The target was a cytochrome c domain-containing protein from a Nitrospirota bacterium.

Target sequence: MKKLMFGLVLMLCFSFTASADDVKNGEAIFHKKCKACHRLTDGTKVGPGLLGVTKRRSMEWLHRWLQNPKGMIKSGDPIAVALKKKYKKTMRKLKEMQTEQNRKDIIAFLKQNDSAL

Starting nanobody, numbered sequentially along the chain: QVQLQESGGGLVQAGGSLRLSCAASGTSVEDNKVGWYRQAPGKERELVASIIGERYINYADSVKGRFTISRDNAKNTVYLQMNSLKPEDTAVYYCAVGRLGVVRPTGGYPYWGQGTQVTVSS

This is the structural model for those sequences.
Amino acid sequence: MKKLMFGLVLMLCFSFTASADDVKNGEAIFHKKCKACHRLTDGTKVGPGLLGVTKRRSMEWLHRWLQNPKGMIKSGDPIAVALKKKYKKTMRKLKEMQTEQNRKDIIAFLKQNDSAL
Amino acid sequence: QVQLQESGGGLVQAGGSLRLSCAASGTSVEDNKVGWYRQAPGKERELVASIIGERYINYADSVKGRFTISRDNAKNTVYLQMNSLKPEDTAVYYCAVGRLGVVRPTGGYPYWGQGTQVTVSS
Repeated sequence: MKKLMFGLVLMLCFSFTASADDVKNGEAIFHKKCKACHRLTDGTKVGPGLLGVTKRRSMEWLHRWLQNPKGMIKSGDPIAVALKKKYKKTMRKLKEMQTEQNRKDIIAFLKQNDSAL
Repeated sequence: QVQLQESGGGLVQAGGSLRLSCAASGTSVEDNKVGWYRQAPGKERELVASIIGERYINYADSVKGRFTISRDNAKNTVYLQMNSLKPEDTAVYYCAVGRLGVVRPTGGYPYWGQGTQVTVSS
């Protein structure tokens, strides 16, 4: 009886903690590692502007791209190949993007940026 | 500190034209969201036009085809060209800036100008 009641409360609490992504960490990573090449508008800098990116790309695609851009180009992903062709550069494989939580955080930051649309 | 300075308002006859300017300092109009709002006496403030970046321009239905928003990045200034003006366009017009890439709530604009009066006589 006591264990069942405690477990039910914990399940409800865990459901509400699903929004654990840290937009502030995402913002910090963007400014430190991404800003040199990307605008948060649609304007090109070294690479494409990022406004609308979370509406244009699936979450799965963004995770793969952030983790290993060169690998996605090499695998023949059509979007990745087109980006390489258009911009003539390959986005670096960043240490920060090898952590799933950091990828979630930068994507959450980009989602917040896309809410300006 | 962000400052927005509107100019170009005035009295004009129906069918006439005005160009409003919003000169910004302390923020970049190229890198942020910029909107024009208006408030007529006794009415709620309403969005007239907005611009983000190169391609994201929106207009209120009531002004579409008559008003044009544009940006001069070198002058850090946003414009509202108002053609075919009608008496119902009479209002105080406000420039507003919303920053991109900051953790801030509200779908709104934290920075506002003082406003410029537009009066369209019949």

Nothing was measured in the laboratory: all structures and outcomes were computed predictions.

The first candidate changed Leu100 to Thr and Val103 to Trp in the binder's CDR3. Predicted binding was diminished relative to the starting design, which remained the current lead. Leu100 had rested against target Leu40 and Thr41, and Val103 against target Val23 and Lys24, whereas both replacements only grazed the surface. Hydrogen bonds from binder Lys33 and Val102 also disappeared. Lost packing may have outweighed a new contact between binder Glu30 and target Arg39, but the mutations' effects could not be separated.

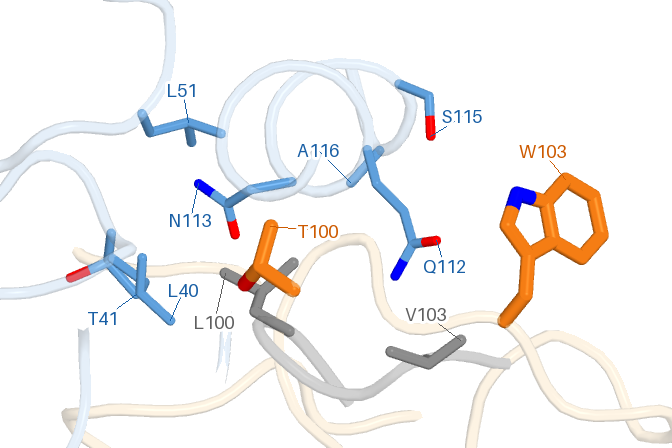
Leu100 to Thr and Val103 to Trp (old side chains gray, new orange), with target residues in blue, including Leu40, Thr41 and Gln112. Throughout, dashed lines are the polar contacts of just the one model drawn; the discussion ignores those that don't recur across predictions.

With Lys33 changed to Val in CDR1, the binder was expected to bind less well. Lysine had donated a hydrogen bond to the backbone of target Ala116. Valine, which is shorter and has no side-chain donor, kept no stable contact, suggesting that reach and polarity were useful here.

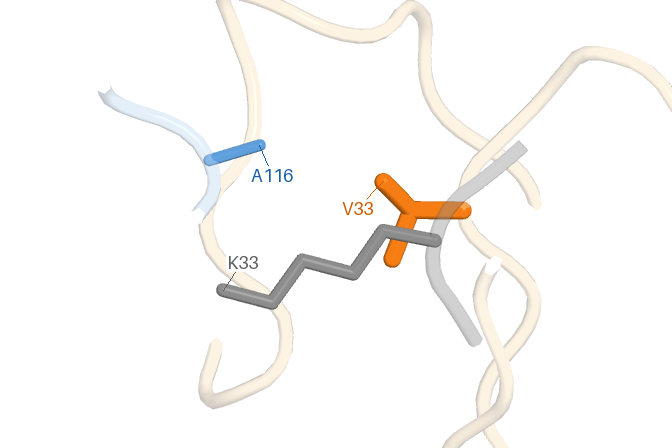
Lys33 to Val, with target Ala116.

For Asp31 to Gln, Lys33 to Val and Gly53 to Leu together, the likely result was much weaker binding. The complex could not be modelled with confidence. The mutations removed the charge behind Asp31's salt bridge to target Arg39, removed the lysine donor, and added bulk in CDR2 beside target Thr41 and Asp42. Any of these could have contributed.

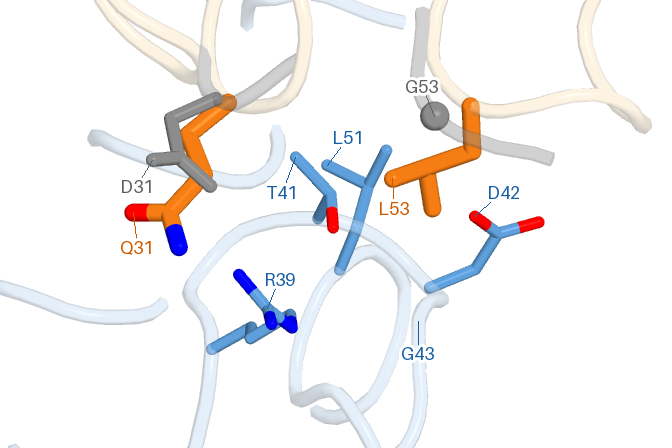
Gly53 to Leu and Asp31 to Gln, superimposed on the earlier pose, with target Arg39, Thr41 and Asp42.

The next candidate carried Gly53 to Ser alone. Relative to the current lead, its predicted affinity was lowered. Glycine had only brushed target Thr41 and Asp42, yet the serine variant had no reliable binding pose. The loop may have needed either the space or the unusual backbone angles that glycine allows.

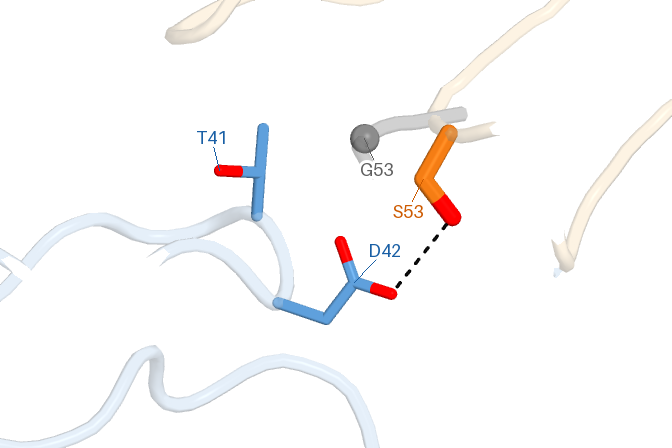
Gly53 to Ser, with target Thr41 and Asp42.

Under Asp31 to Glu, Gly53 to Asp and Val103 to Ser, computed affinity fell sharply. The binder's placement became uncertain. Glutamate preserved the charge that had paired with target Arg39, but aspartate at 53 introduced an acid near target Asp42, and serine gave up valine's nonpolar bulk. Losing the glycine was a plausible cause, though it was not isolated.

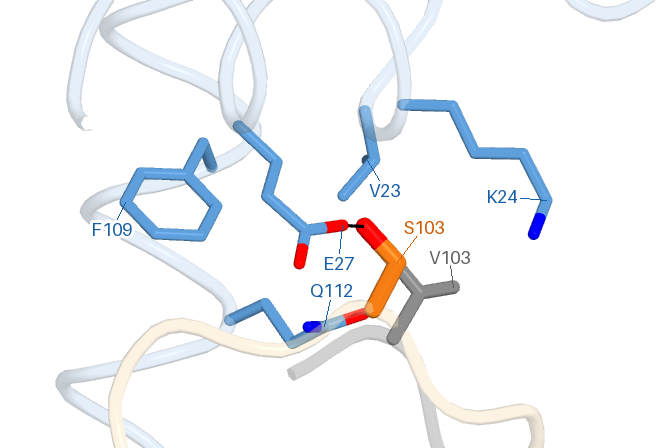
Val103 to Ser, with target Val23, Lys24 and Glu27.

Lys33 to Val, Gly101 to His and Val103 to Gln were examined together. Modelled binding was greatly diminished, and no dependable pose emerged. Gly101 had lain lightly against target Glu27, His31, Leu40, Phe109 and Asn113, where a histidine ring might have been crowded. The candidate also repeated the unfavorable Lys33 mutation, so no single cause could be assigned.

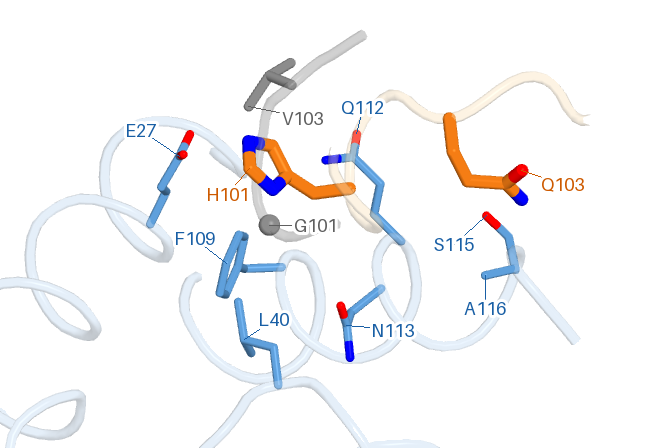
Gly101 to His and Val103 to Gln, with target Glu27, Leu40, Phe109 and Gln112.

With Glu54 changed to Tyr and Arg104 to Asn, the binder was predicted to bind better, and it became the current lead. Tyr54 kept the backbone hydrogen bond to target Asp42 and extended its packing to target Gly43. Replacing an acid beside Asp42 with a neutral ring may also have eased repulsion. Asn104, like the arginine, only skimmed target Gln112, and the Lys33 hydrogen bond was lost. The contacts pointed toward tyrosine, but neither mutation was tested alone.

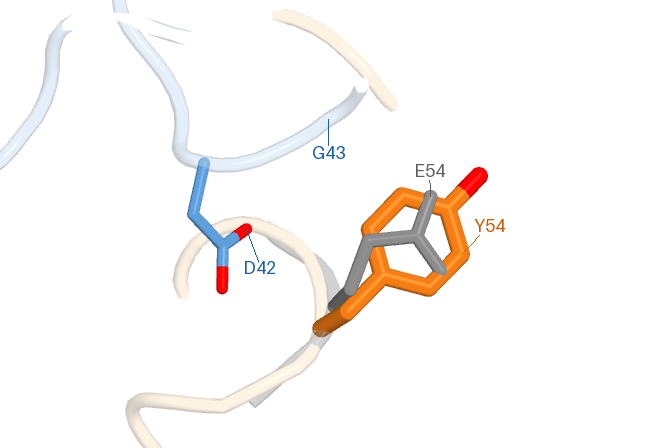
Glu54 to Tyr, with target Asp42 and Gly43.

For Gly53 to Ala, Val103 to Arg and Asn104 back to Arg, the forecast was far poorer binding. The arrangement of the complex was unresolved. Val103 had been lying against target Val23, Lys24 and Glu27, and arginine brought a long, charged side chain to that patch. The result was also consistent with position 53 having no room for even a methyl group.

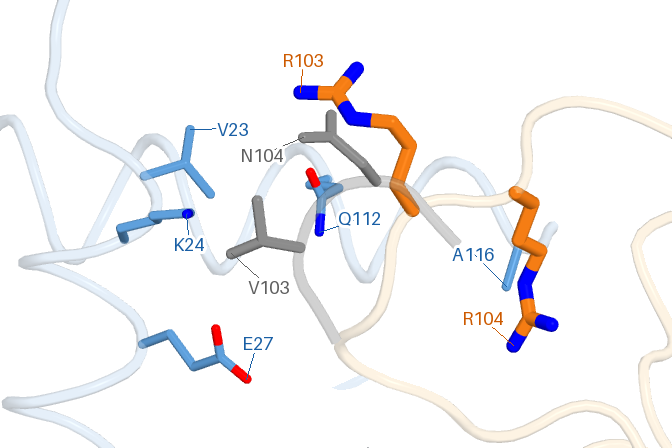
Val103 to Arg and Asn104 to Arg, superimposed on the earlier pose, with target Val23, Lys24, Glu27 and Gln112.

Gly101 to Leu was considered next. Relative to the current lead, predicted affinity was substantially lowered. Leucine packed against target Phe109 and Asn113, but neighboring binder Val102 lost its backbone hydrogen bond to target Gln112. The added side chain probably displaced the loop, costing more than its packing supplied.

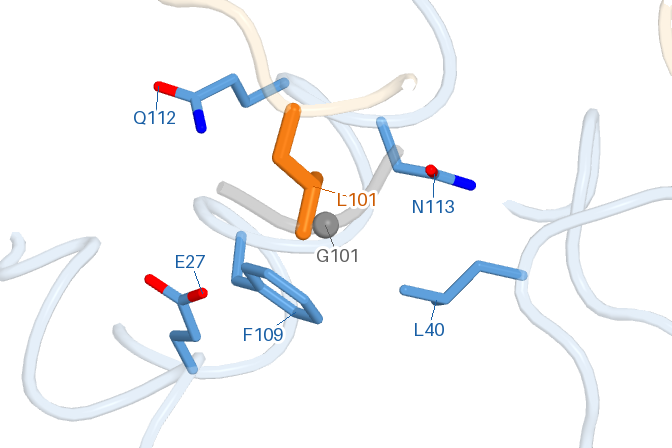
Gly101 to Leu, with target Phe109, Gln112 and Asn113.

Under Val103 to Asp, computed affinity stayed about the same, and the mutation was not retained. Aspartate gave up the packing on target Val23, Lys24 and Glu27 and made only a glancing contact with target Gln112. Binder Gly101 meanwhile gained a backbone hydrogen bond to target Asn113, which may have compensated.

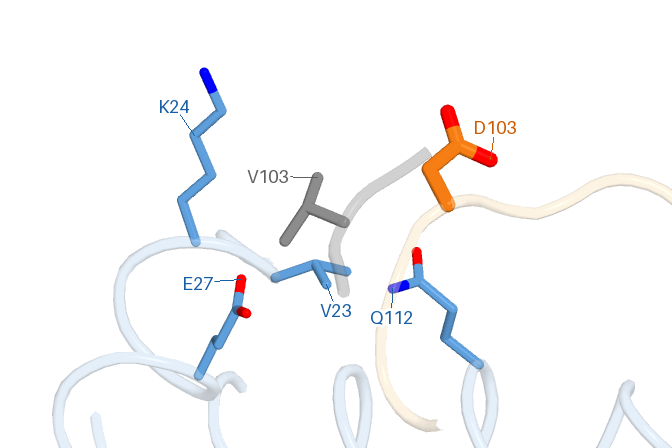
Val103 to Asp, with target Val23, Lys24, Glu27 and Gln112.

Leu100 to Asn was examined alone. Predicted binding was diminished. The polar amide did not reproduce leucine's packing on target Leu40 and Thr41, and Val102 again lost its hydrogen bond to target Gln112. A new salt bridge between binder Arg99 and target Glu27 did not make up the difference. Together with the earlier threonine variant, this suggested that a sizeable hydrophobic residue helped seat CDR3.

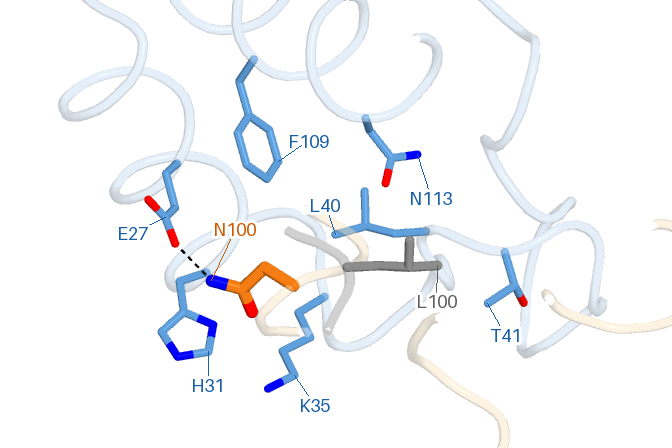
Leu100 to Asn, with target Glu27, His31, Leu40 and Thr41.

With Gly53 changed to Leu, Tyr56 to Trp and Val102 to Tyr, the binder was expected to bind far worse. Its position could not be established. Tyr56 had contacted target Asp42, Leu51 and Leu117, while Val102 had bonded through its backbone. Every replacement added bulk, but the accompanying loss of Gly53 prevented a separate judgment of either aromatic substitution.

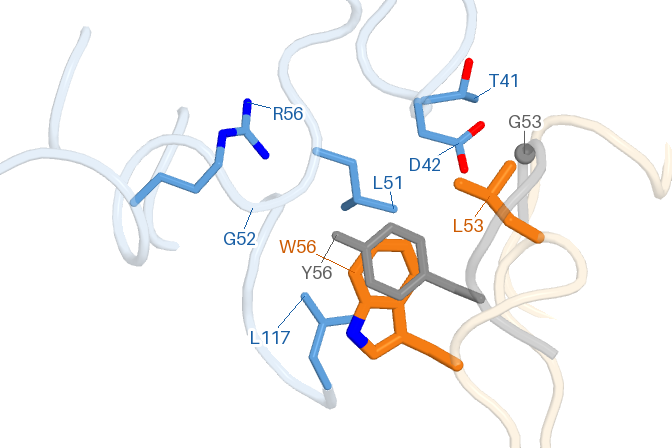
Tyr56 to Trp and Gly53 to Leu, with target Thr41, Asp42, Leu51 and Leu117.

For Tyr54 to Asn and Gly101 to Lys, the likely outcome was a large loss of binding. Asn54 retained the backbone hydrogen bond to target Asp42 but not the ring's packing. Lys101 formed a salt bridge with target Glu27, and binder Glu30 gained a backbone hydrogen bond to target Thr41. As with leucine at 101, however, the bond from Val102 to target Gln112 disappeared, again suggesting a displaced loop.

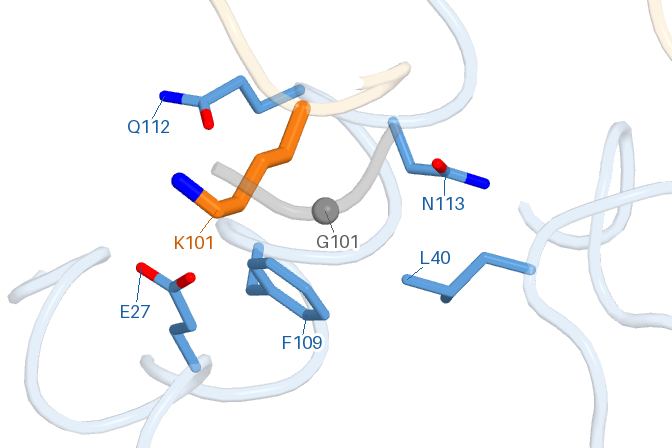
Gly101 to Lys, with target Glu27, Phe109 and Gln112.

Another candidate combined Tyr56 to Val, Gly98 to Arg and Pro110 to Asp. Its predicted affinity was raised, and it became the current lead. Where Gly98 had made no stable contact, arginine hydrogen-bonded to the target's Gln112 backbone and Ser115 and lay against Ala116. Val56 kept the hydrophobic contacts with target Leu51 and Leu117 but left Asp42, while position 110 remained off the interface.

Elsewhere, binder Lys33 regained its bond to target Ala116 and packed against it, Val103 gained a backbone hydrogen bond to target Glu27, and binder Glu30 lost a salt bridge to target Arg39. Arg98 offered the most direct explanation, although its contribution was not isolated.

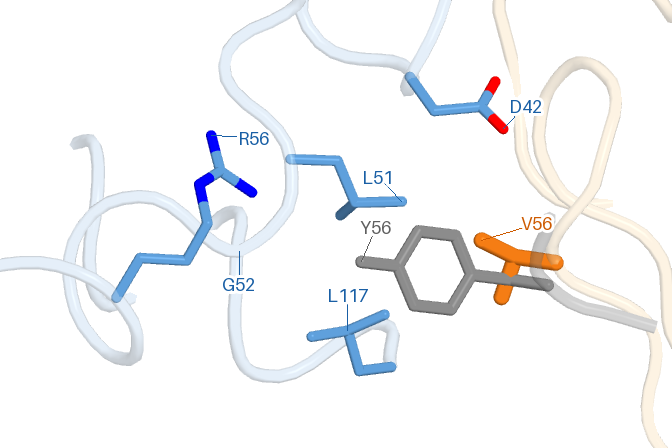
Tyr56 to Val, with target Asp42, Leu51 and Leu117.

Under Lys33 to Ser and Gly53 to Leu, modelled affinity dropped steeply. No trustworthy pose was obtained. Serine was probably too short to replace lysine's contacts with target Ala116, and leucine again added bulk near target Thr41 and Asp42. Both positions had already proved sensitive to single mutations.

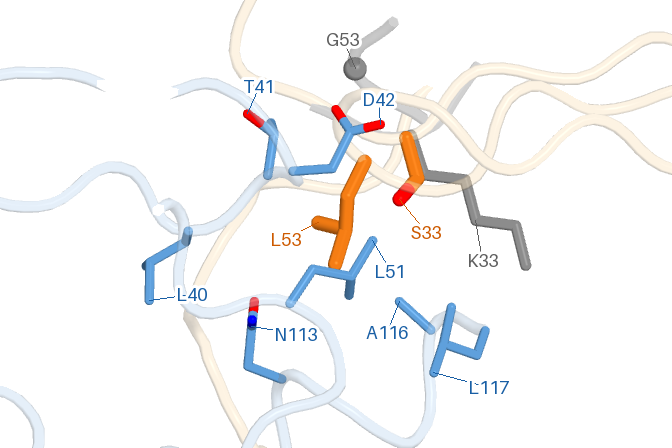
Gly53 to Leu and Lys33 to Ser, superimposed on the earlier pose, with target Thr41, Asp42 and Ala116.

Ile52 to Val and Gly53 to Lys were examined as a pair. Predicted binding was severely diminished, with the binder's orientation left in doubt. Ile52 had packed against target Leu51 and Ala116, and valine shortened that hydrophobic side chain. Although lysine might in principle have paired with target Asp42, the candidate scored poorly, like every other that replaced Gly53.

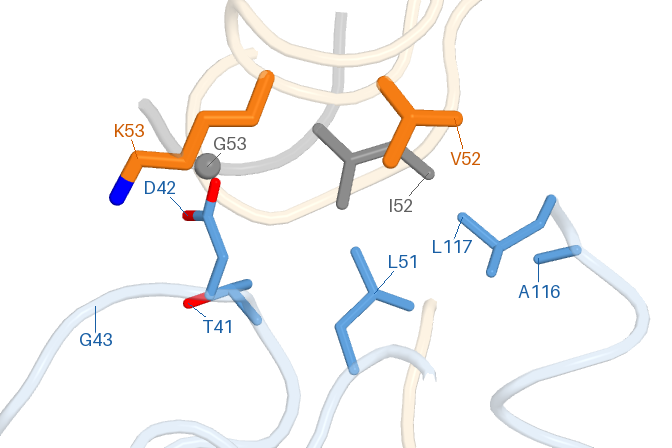
Ile52 to Val and Gly53 to Lys, with target Asp42, Leu51 and Ala116.

With Arg99 changed to Glu, the binder was predicted to bind better, and it became the current lead. Neither residue made a persistent contact with the target, and Val103 lost its backbone hydrogen bond to target Glu27. The contacts therefore did not explain the gain. Reversing the charge next to Arg98 may have acted indirectly on CDR3.

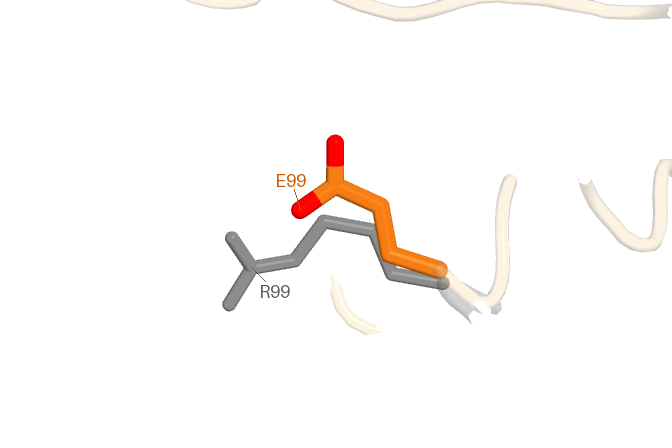
Arg99 to Glu, with no target residue close enough to be drawn.

This candidate was the best overall, with a confidently modelled interface and much better predicted binding than the start. It carried Glu54 to Tyr, Tyr56 to Val, Gly98 to Arg, Arg99 to Glu, Arg104 to Asn and Pro110 to Asp.

Final sequence: QVQLQESGGGLVQAGGSLRLSCAASGTSVEDNKVGWYRQAPGKERELVASIIGYRVINYADSVKGRFTISRDNAKNTVYLQMNSLKPEDTAVYYCAVRELGVVNPTGGYDYWGQGTQVTVSS

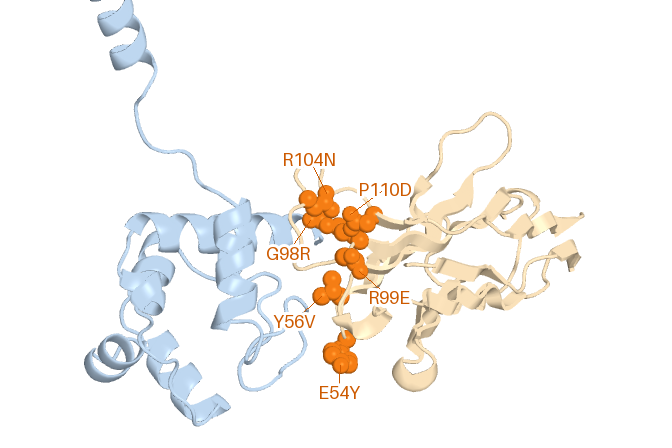
The final complex, with the target pale blue, the binder pale orange and side chains differing from the start as orange spheres.

The predictions favored a binder that gripped both the target's loop around Arg39 to Gly43 and its C-terminal segment. At the loop, the acidic binder Asp31 paired with Arg39, the hydrophobic Leu100 covered Leu40, and the backbones of Tyr54 and Arg55 bonded to Asp42, with the aromatic ring extending to Gly43. Toward the C-terminus, the long donors Lys33 and Arg98 reached target Gln112, Ser115 and Ala116. The aliphatic binder residues Ile52 and Val56 covered target Leu51 and, respectively, Ala116 and Leu117. The CDR3 backbone bonded to target His31 through Gly101 and to target Gln112 through Val102 and Asn104. Binder Val103 packed on target Val23, Lys24 and Glu27, although aspartate was tolerated there, and glutamate was preferred to arginine at the noncontacting position 99.

The predictions disfavored shortening Lys33, making position 100 polar and, most consistently, replacing Gly53 or Gly101. Keeping those glycines, and apparently the close backbone approach they allowed, was favored over adding side chains there, even ones that made new contacts.